The site on the bacterial ribonuclease VapC posed a mixed chemical problem: an arginine-rich stretch with exposed backbone lay beside a helical face of nonpolar side chains and glutamines. A binder had to cover that greasy surface while accommodating the charged and polar groups around it.

The target sequence was: MYLLDTNVVSELRRASRADPRVLAWAHGVPTAALFISVITLLELEKGVLLAERRDPIQGAMLRAWLSGQVEPSFADRTLVIDAATAKRCAALHVPNPRPDRDSLIAATALEHGFAVVTRNVADFAGTGVAVLDPWLS

The starting design, a 66-residue minibinder, was: NTKELLEDAKDLLEDAQSRFNRFDSSSSSSDDDGDSVSRKKRAKARRFFILAYMIYMILAERLKKQ

Computed backbone of the complex, before any changes:
């Protein structure tokens, strides 16, 4: 079971321009094994809102992608932050604090026994979460 | 930039068409065949396809004016 970081979801949006190693990895995994965090949904929504302000055509494309492809694909596989996850996340900040988004994603994956799939392996160092970089296939 | 956006829009359109075809087959397109959830899913897929098509056409026209 895999928790996809935001950078993986964003890479897969560009099916014809995405890194072939990331595409090959994603095609080799059953769809039912792919999950996202509500933190990734937050980040994607924020990115779409920013794009809508800067370039309405690009914003409309990203909105159509988020609403028409991402949300339906992960409707039953979007993981929430519950109380147990919040406590685990707090422990990841002590003794060494890190960005909240990294600790929340790592804590979510740890609570479910999932591996985090990301380009930014170093962001999860020291958390104890299993990490996979699909750009290194 | 416009060429890259058009390529991304084509990818989106192809996915939108695939999803729409899954819900709008001739054997299951009756208004009375599905429950409320199935009708909402078909309507969402149709809206997604229409939006993706319109975005693709706008970008294609923009590229022709270069």
């Amino acid at each position: 079971m895999y928790l996809l970081d935001t950078n993986v979801v964003s890479e897969l949006r560009r099916a014809s321009r995405a890194d072939p190693r990331v595409l090959a990895w994603a095609h080799g995994v059953p769809t039912a094994a792919l999950f996202i965090s509500v933190i990734t949904l937050l980040e994607l929504e924020k990115g779409v809102l920013l794009a809508e302000r800067r370039d309405p055509i690009q914003g409309a494309m990203l909105r159509a992608w988020l609403s028409g492809q991402v949300e339906p694909s992960f409707a039953d596989r979007t993981l929430v932050i519950d109380a147990a996850t919040a406590k685990r996340c707090a422990a990841l900040h002590v003794p060494n604090p890190r960005p909240d988004r990294d600790s929340l994603i790592a804590a979510t994956a740890l609570e479910h026994g999932f591996a985090v799939v990301t380009r930014n392996v170093a962001d999860f160092a020291g958390t104890g979460v299993a990490v996979l970089d699909p750009w290194l296939s | 930039n416009t060429k890259e956006l058009l390529e991304d829009a084509k990818d989106l359109l192809e996915d939108a068409q695939s999803r729409f075809n899954r819900f709008d087959s001739s054997s299951s397109s009756s208004d009375d065949d599905g429950d409320s959830v199935s009708r909402k899913k078909r309507a969402k897929a149709r809206r997604f396809f229409i939006l993706a098509y319109m975005i693709y056409m706008i970008l294609a026209e923009r590229l022709k004016k270069q």

All structures, and all judgments of whether binding rose or fell, were computed rather than measured.

On the binder's first helix, E4, E7 and D8 gathered around target R17, with D8 also pairing with R13, while D11 hydrogen-bonded to the target's A15–S16 loop. Binder L5 met target Q58, L12 covered M61 and W65, and D15 and R19 reached Q69. The second helix laid F48, I55, I58, L59 and R62 along the target from I57 to G68. Every swap below was in the binder, and the starting design was the first running best.

## Round 1: E7 and L59

Following E7→T/L59→D, the binder was predicted to bind far less tightly. E7 had formed a salt bridge with target R17, and L59 had rested against target I57. The variant could not be placed reliably, but a carboxylate beside isoleucine was a plausible liability.

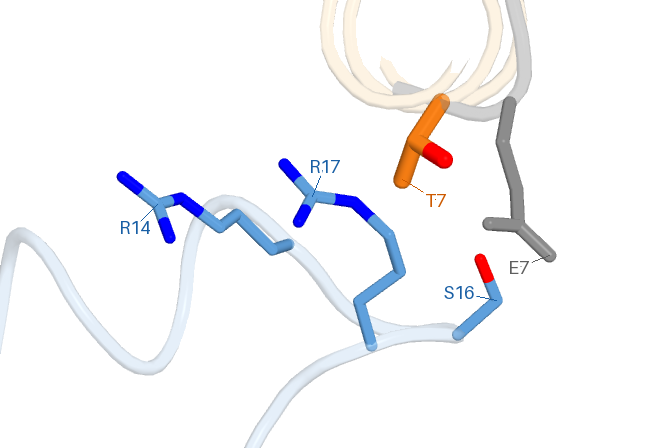
E7→T laid onto the earlier pose near target R14, S16 and R17, with the old side chain gray, the new one orange and target residues blue. In every panel, a dashed line is a polar contact in that particular model; the text goes by what most predictions agree on, which may be fewer bonds.

## Round 2: R19 and D35

For R19→N/D35→S, expected binding was weaker than the running best's. R19 had leaned on target Q69 and hydrogen-bonded to S73, whereas the shorter asparagine held no lasting contact. Binder position 35, in a loop, engaged the target in neither form, so the lost reach of arginine was the likelier cause.

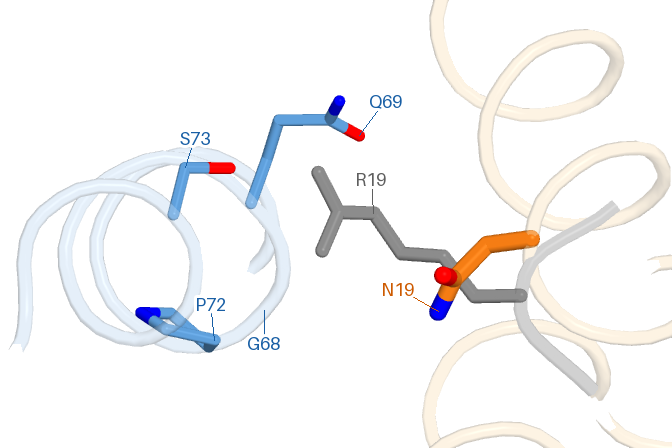
R19→N beside target Q69, P72 and S73.

## Round 3: L5 and E7

Were the binder to take on L5→A/E7→D, the computed result would be a large loss of binding. L5 had touched target Q58, and E7 had paired with target R17. Both swaps shortened a contacting side chain and may have left it out of reach, though no dependable pose emerged to show this.

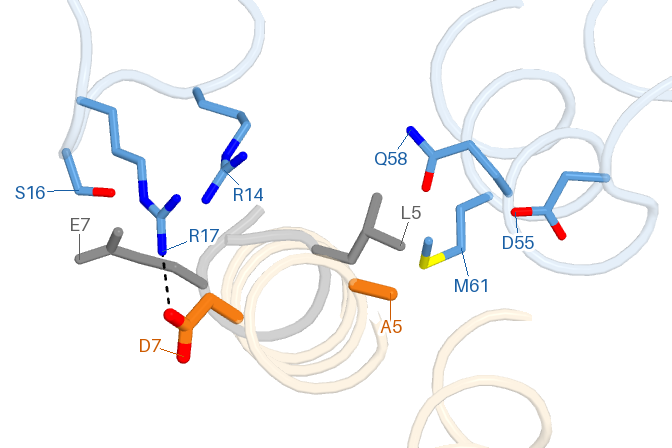
L5→A/E7→D with target R17, D55, Q58 and M61.

## Round 4: D15 and F48

After D15→E/F48→T, modelled binding was far weaker. D15 had hydrogen-bonded to target Q69, and F48 had lain across target A64 and G68. Such small residues leave room on a helix for a flat ring, which threonine probably could not replace, although the variant's own contacts were unresolved.

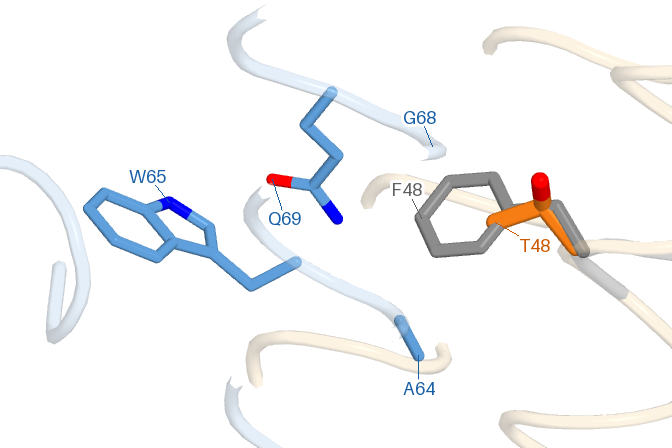
F48→T against target A64, W65, G68 and Q69.

## Round 5: A9 and D15

The A9→Y/D15→S variant was expected to bind much more weakly than the running best. A9 had only grazed target M61, so tyrosine may have been too bulky there, while serine may have fallen short of target Q69. Without a trustworthy pose, I could not separate these possibilities.

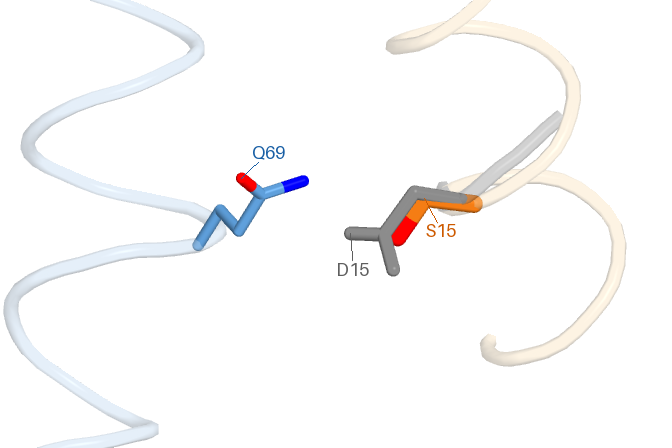
D15→S laid onto the earlier pose beside target Q69.

## Round 6: E4 and D8

Taking on E4→R/D8→E brought a large predicted loss of binding. E4 had lain against target R17, and D8 had bridged target R13 and R17 while touching M61. The complex became uncertain; arginine may have repelled R17, or the longer acid may have misplaced its charge.

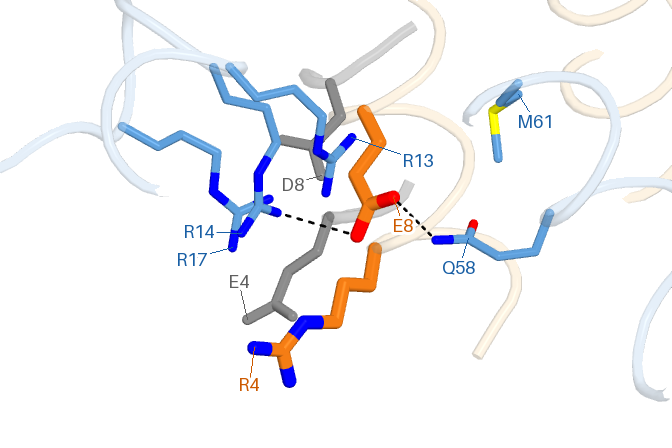
E4→R/D8→E among target R13, R14, R17 and M61.

## Round 7: E4 and A9

With E4→K/A9→I, the binder was predicted to hold the target far less tightly. A cation again replaced the acid beside target R17, which was consistent with repulsion. However, isoleucine also added bulk near target M61, and there was no credible pose to tell which mattered.

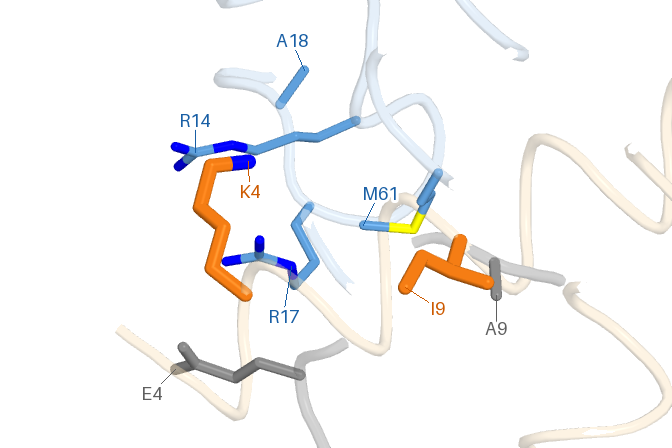
E4→K/A9→I laid onto the earlier pose near target R14, R17 and M61.

## Round 8: E7 and D11

For E7→I/D11→K, computed binding fell far below the running best's. Isoleucine could not keep the salt bridge to target R17, and lysine could not accept hydrogen bonds from the target's A15–S16 backbone as D11 had. Added positive charge near the arginines may also have hurt, but the variant's placement was unclear.

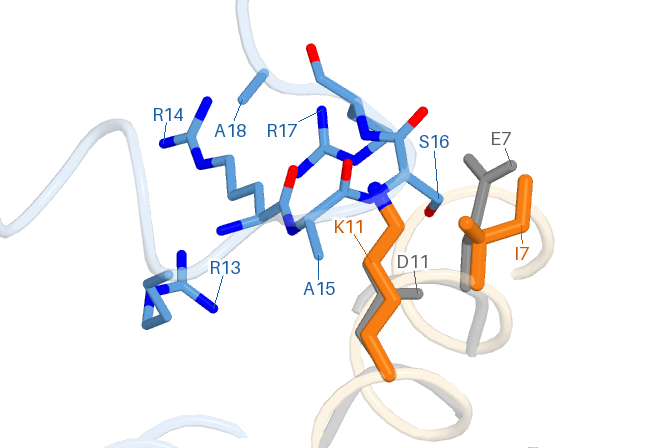
E7→I/D11→K laid onto the earlier pose along target R13 to A18.

## Round 9: A9 and L59

Adopting A9→V/L59→M meant a large loss of modelled binding. A9 had sat at the edge of target M61, and L59 against target I57. Both positions stayed nonpolar, yet no reliable complex resulted. I suspected shape, or valine's poor fit to a helix, since the old contacts alone did not explain it.

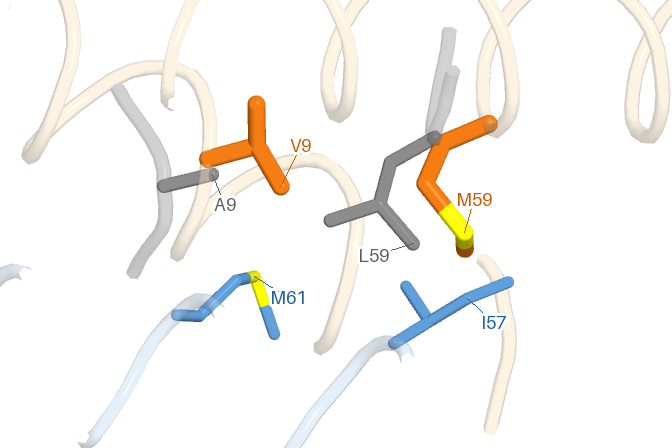
A9→V/L59→M beside target I57 and M61.

## Round 10: D11 and D15

Following D11→E/D15→S, the binder was expected to bind less tightly. E11 preserved the hydrogen bonds to target A15 and S16, but S15 merely brushed target Q69, losing the hydrogen bond there. Binder R19 also slipped off Q69 as F48 reached it, and binder D8 traded target R13 for R14. The loss could have come from either swap or from this reshuffling.

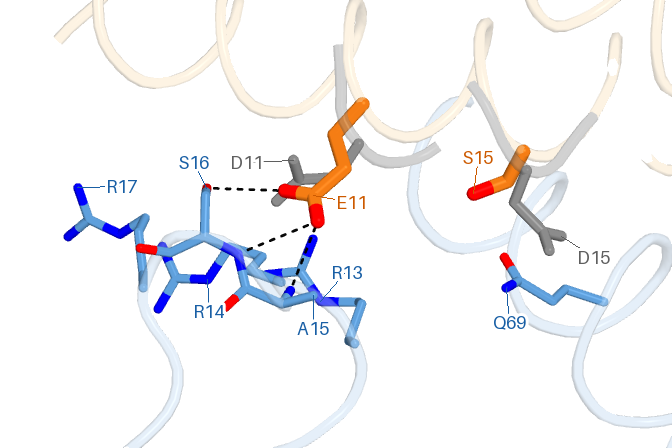
D11→E/D15→S with target R14, A15, S16 and Q69.

## Round 11: L5 and R19

Predicted binding for L5→F/R19→K was much weaker than the running best's. Phenylalanine put a rigid ring where leucine had met target Q58. Lysine kept the charge at binder position 19 but lacked arginine's broad guanidinium, which may have suited target Q69 and S73. The pose was too uncertain to test either idea.

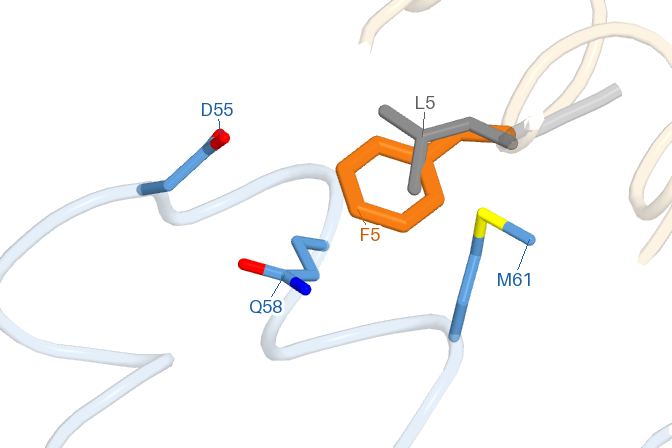
L5→F near target D55, Q58 and M61.

## Round 12: D11 and R19

Were the binder to carry D11→W/R19→T, the predicted result would be a steep loss of binding. D11 had hydrogen-bonded to the target's A15–S16 loop, and R19 to target S73. No convincing pose remained, perhaps because a bulky indole and a short threonine gave up polar contacts on separate parts of the site.

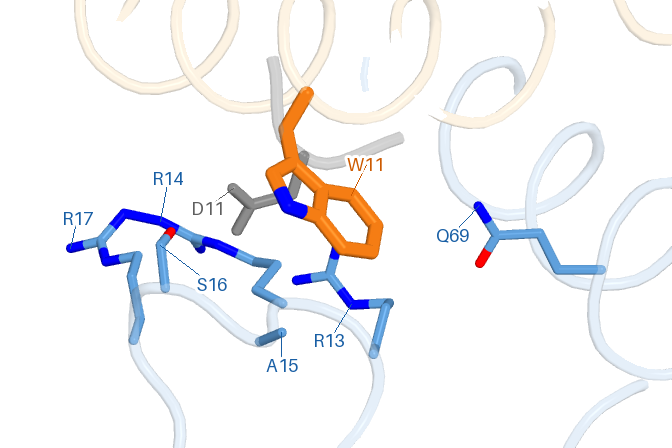
D11→W beside target R13 to R17 and Q69.

## Round 13: E7 and D15

After E7→Q/D15→L, the binder was predicted to bind more tightly, and it became the running best. Q7 still lay against target R17, without the salt bridge. L15 exchanged aspartate's contact with target Q69 for packing against R13 and A15, while binder F48 picked up Q69.

Binder D8 lost its salt bridge to target R13, and D11 let go of target A15. I inferred that leucine, which suits alanine and the aliphatic stem of arginine, outweighed these polar losses, although neither swap was tried alone.

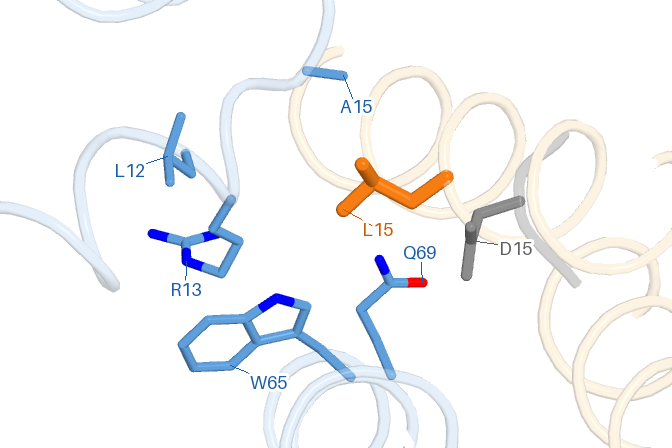
D15→L among target L12, R13, A15, W65 and Q69.

## Round 14: K44 and L51

For K44→R/L51→E, expected binding was stronger than the running best's, and both swaps were carried forward. R44 kept lysine's contact with target P72 and added a hydrogen bond to the S67 backbone and a salt bridge with E71. E51 rested on target A64, as leucine had. A guanidinium can serve several acceptors at once, which offered a likely explanation, but a contribution from E51 remained possible.

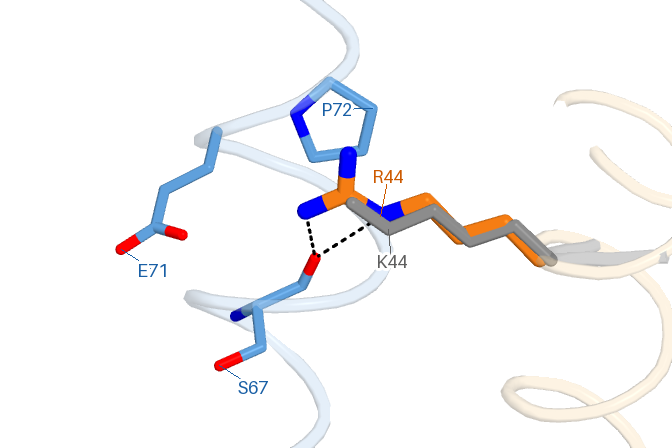
K44→R with target S67, E71 and P72.

## Round 15: A9 and A16

Taking on A9→T/A16→F produced a large computed loss of binding. Binder A9 had skimmed target M61, and binder A16 had made no persistent contact. Larger side chains may have disturbed the binder's own packing, but with the complex unresolved, the contacts gave no explanation.

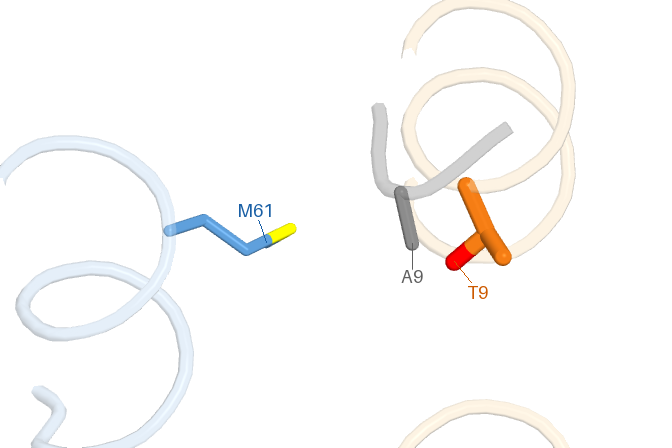
A9→T laid onto the earlier pose next to target M61.

## Round 16: A9 and A45

With A9→T/A45→T, the binder was modelled as binding far less tightly. A9 had been marginal to target M61, A45 had lacked a regular target partner, and the variant found no clear pose. Threonine favors helices less than alanine does, so placing it in both helices may have been costly. As in round 15, the effect of T9 was not isolated.

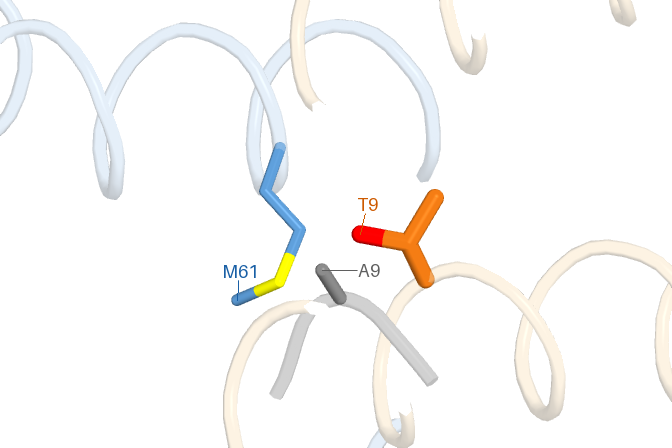
A9→T beside target M61.

## Round 17: E14 and L59

The E14→D/L59→A variant was expected to bind more weakly than the running best. In that design, E14 lay against target A15 and S16, hydrogen-bonding to the serine's backbone and side chain; the shorter aspartate scarcely reached S16. A59 gave up most of leucine's contact with target I57 and M61, though binder L5 and I58 closed onto I57. The lost hydrogen bonds seemed the likelier cost.

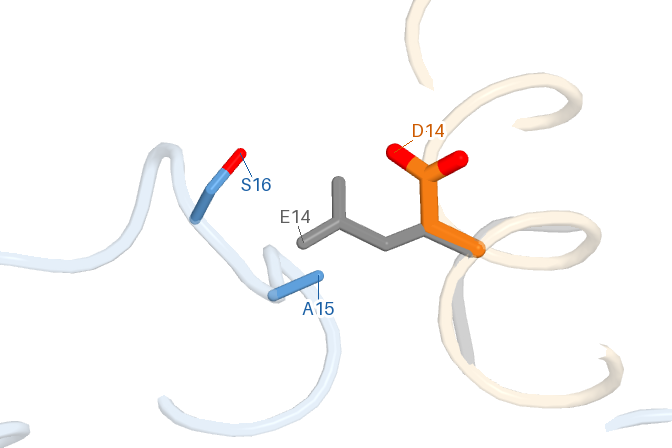
E14→D beside target A15 and S16.

## Round 18: N21 and I58

Adopting N21→Y/I58→L led to a large predicted loss of binding. N21 had made no lasting contact, whereas Y21 reached target A15, S16, L23 and Q69. L58 lost isoleucine's faint touch on target I57. Binder F20 and F23 now met target H27 and L12, while R19 left target P72 and S73. This suggested a shifted binder whose new contacts did not repay the old ones.

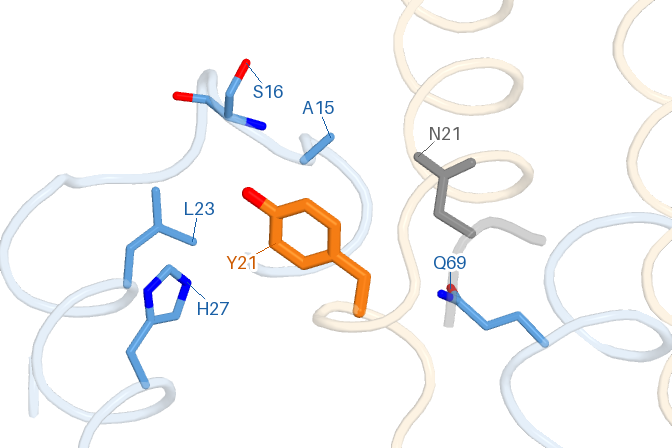
N21→Y, with the old binder laid onto the new pose, near target A15, S16, L23, H27 and Q69.

## Round 19: A9 and L59

Following A9→T/L59→A, the binder was predicted to bind more tightly, and both swaps were kept. T9 made real contact with target M61, which alanine had only grazed. A59 withdrew from M61 and mostly from I57, while binder L5 and I58 settled on target I57 and binder L12 reached target A64, as in round 17.

Both swaps had previously appeared in losing pairs. Trimming binder position 59 may have made room near M61 for a larger residue at position 9. That would fit the losses whenever position 9 grew while 59 remained leucine or methionine, though it was only an inference.

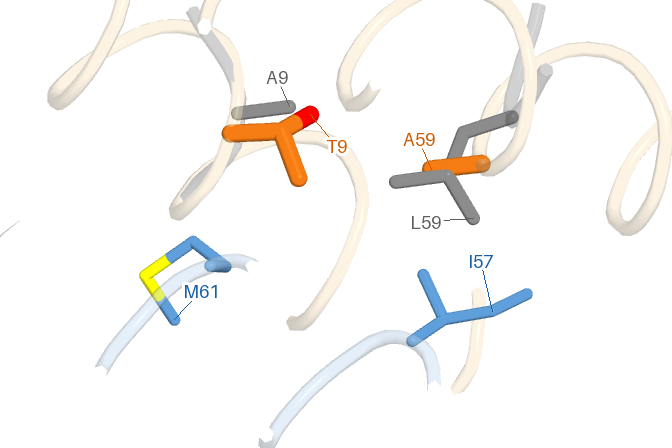
A9→T/L59→A against target I57 and M61.

## What the target wants

The best design overall came from round 19 and carried E7→Q/A9→T/D15→L/K44→R/L51→E/L59→A. Its predicted binding was far stronger than the starting design's.

Its sequence was: NTKELLQDTKDLLELAQSRFNRFDSSSSSSDDDGDSVSRKKRARARRFFIEAYMIYMIAAERLKKQ

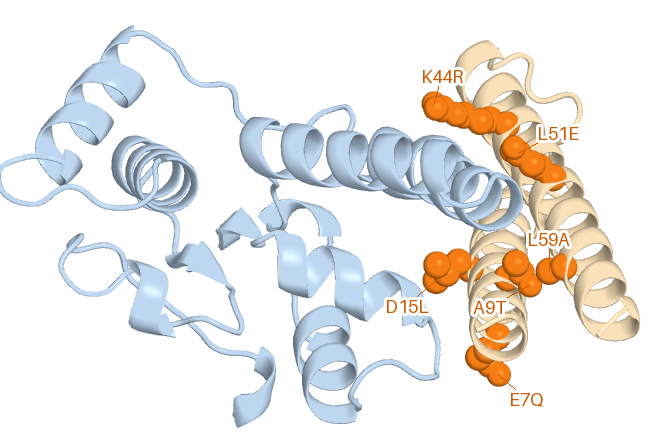
The whole final complex, with the target pale blue, the binder pale orange and side chains that differ from the start as orange spheres.

The predictions favored a closely fitted, mostly nonpolar cover for the target's helical face. Binder L5, I58 and R62 surrounded target I57, with R62 also pairing with D55. Binder D8, T9, L12 and I55 met target M61, and the F48 ring lay over target A64, G68 and Q69. Threonine at binder position 9 was favored only together with alanine at 59.

Along the target's arginine-rich stretch, the preferred binder combined neutral Q7 and nonpolar L15 with well-placed acids: D11 paired with target R17, and E14 was long enough to hydrogen-bond to target S16. At the other edge, the predictions favored arginines at binder positions 19 and 44, reaching target S73 and the S67 backbone.

They disfavored designs with cations at binder positions 4 or 11, shorter side chains at 5, 14, 19 or 48, aspartate at 59, or aromatic bulk at 9, 16 or 21. Because every swap came with a partner, each of these cautions rested on a combination.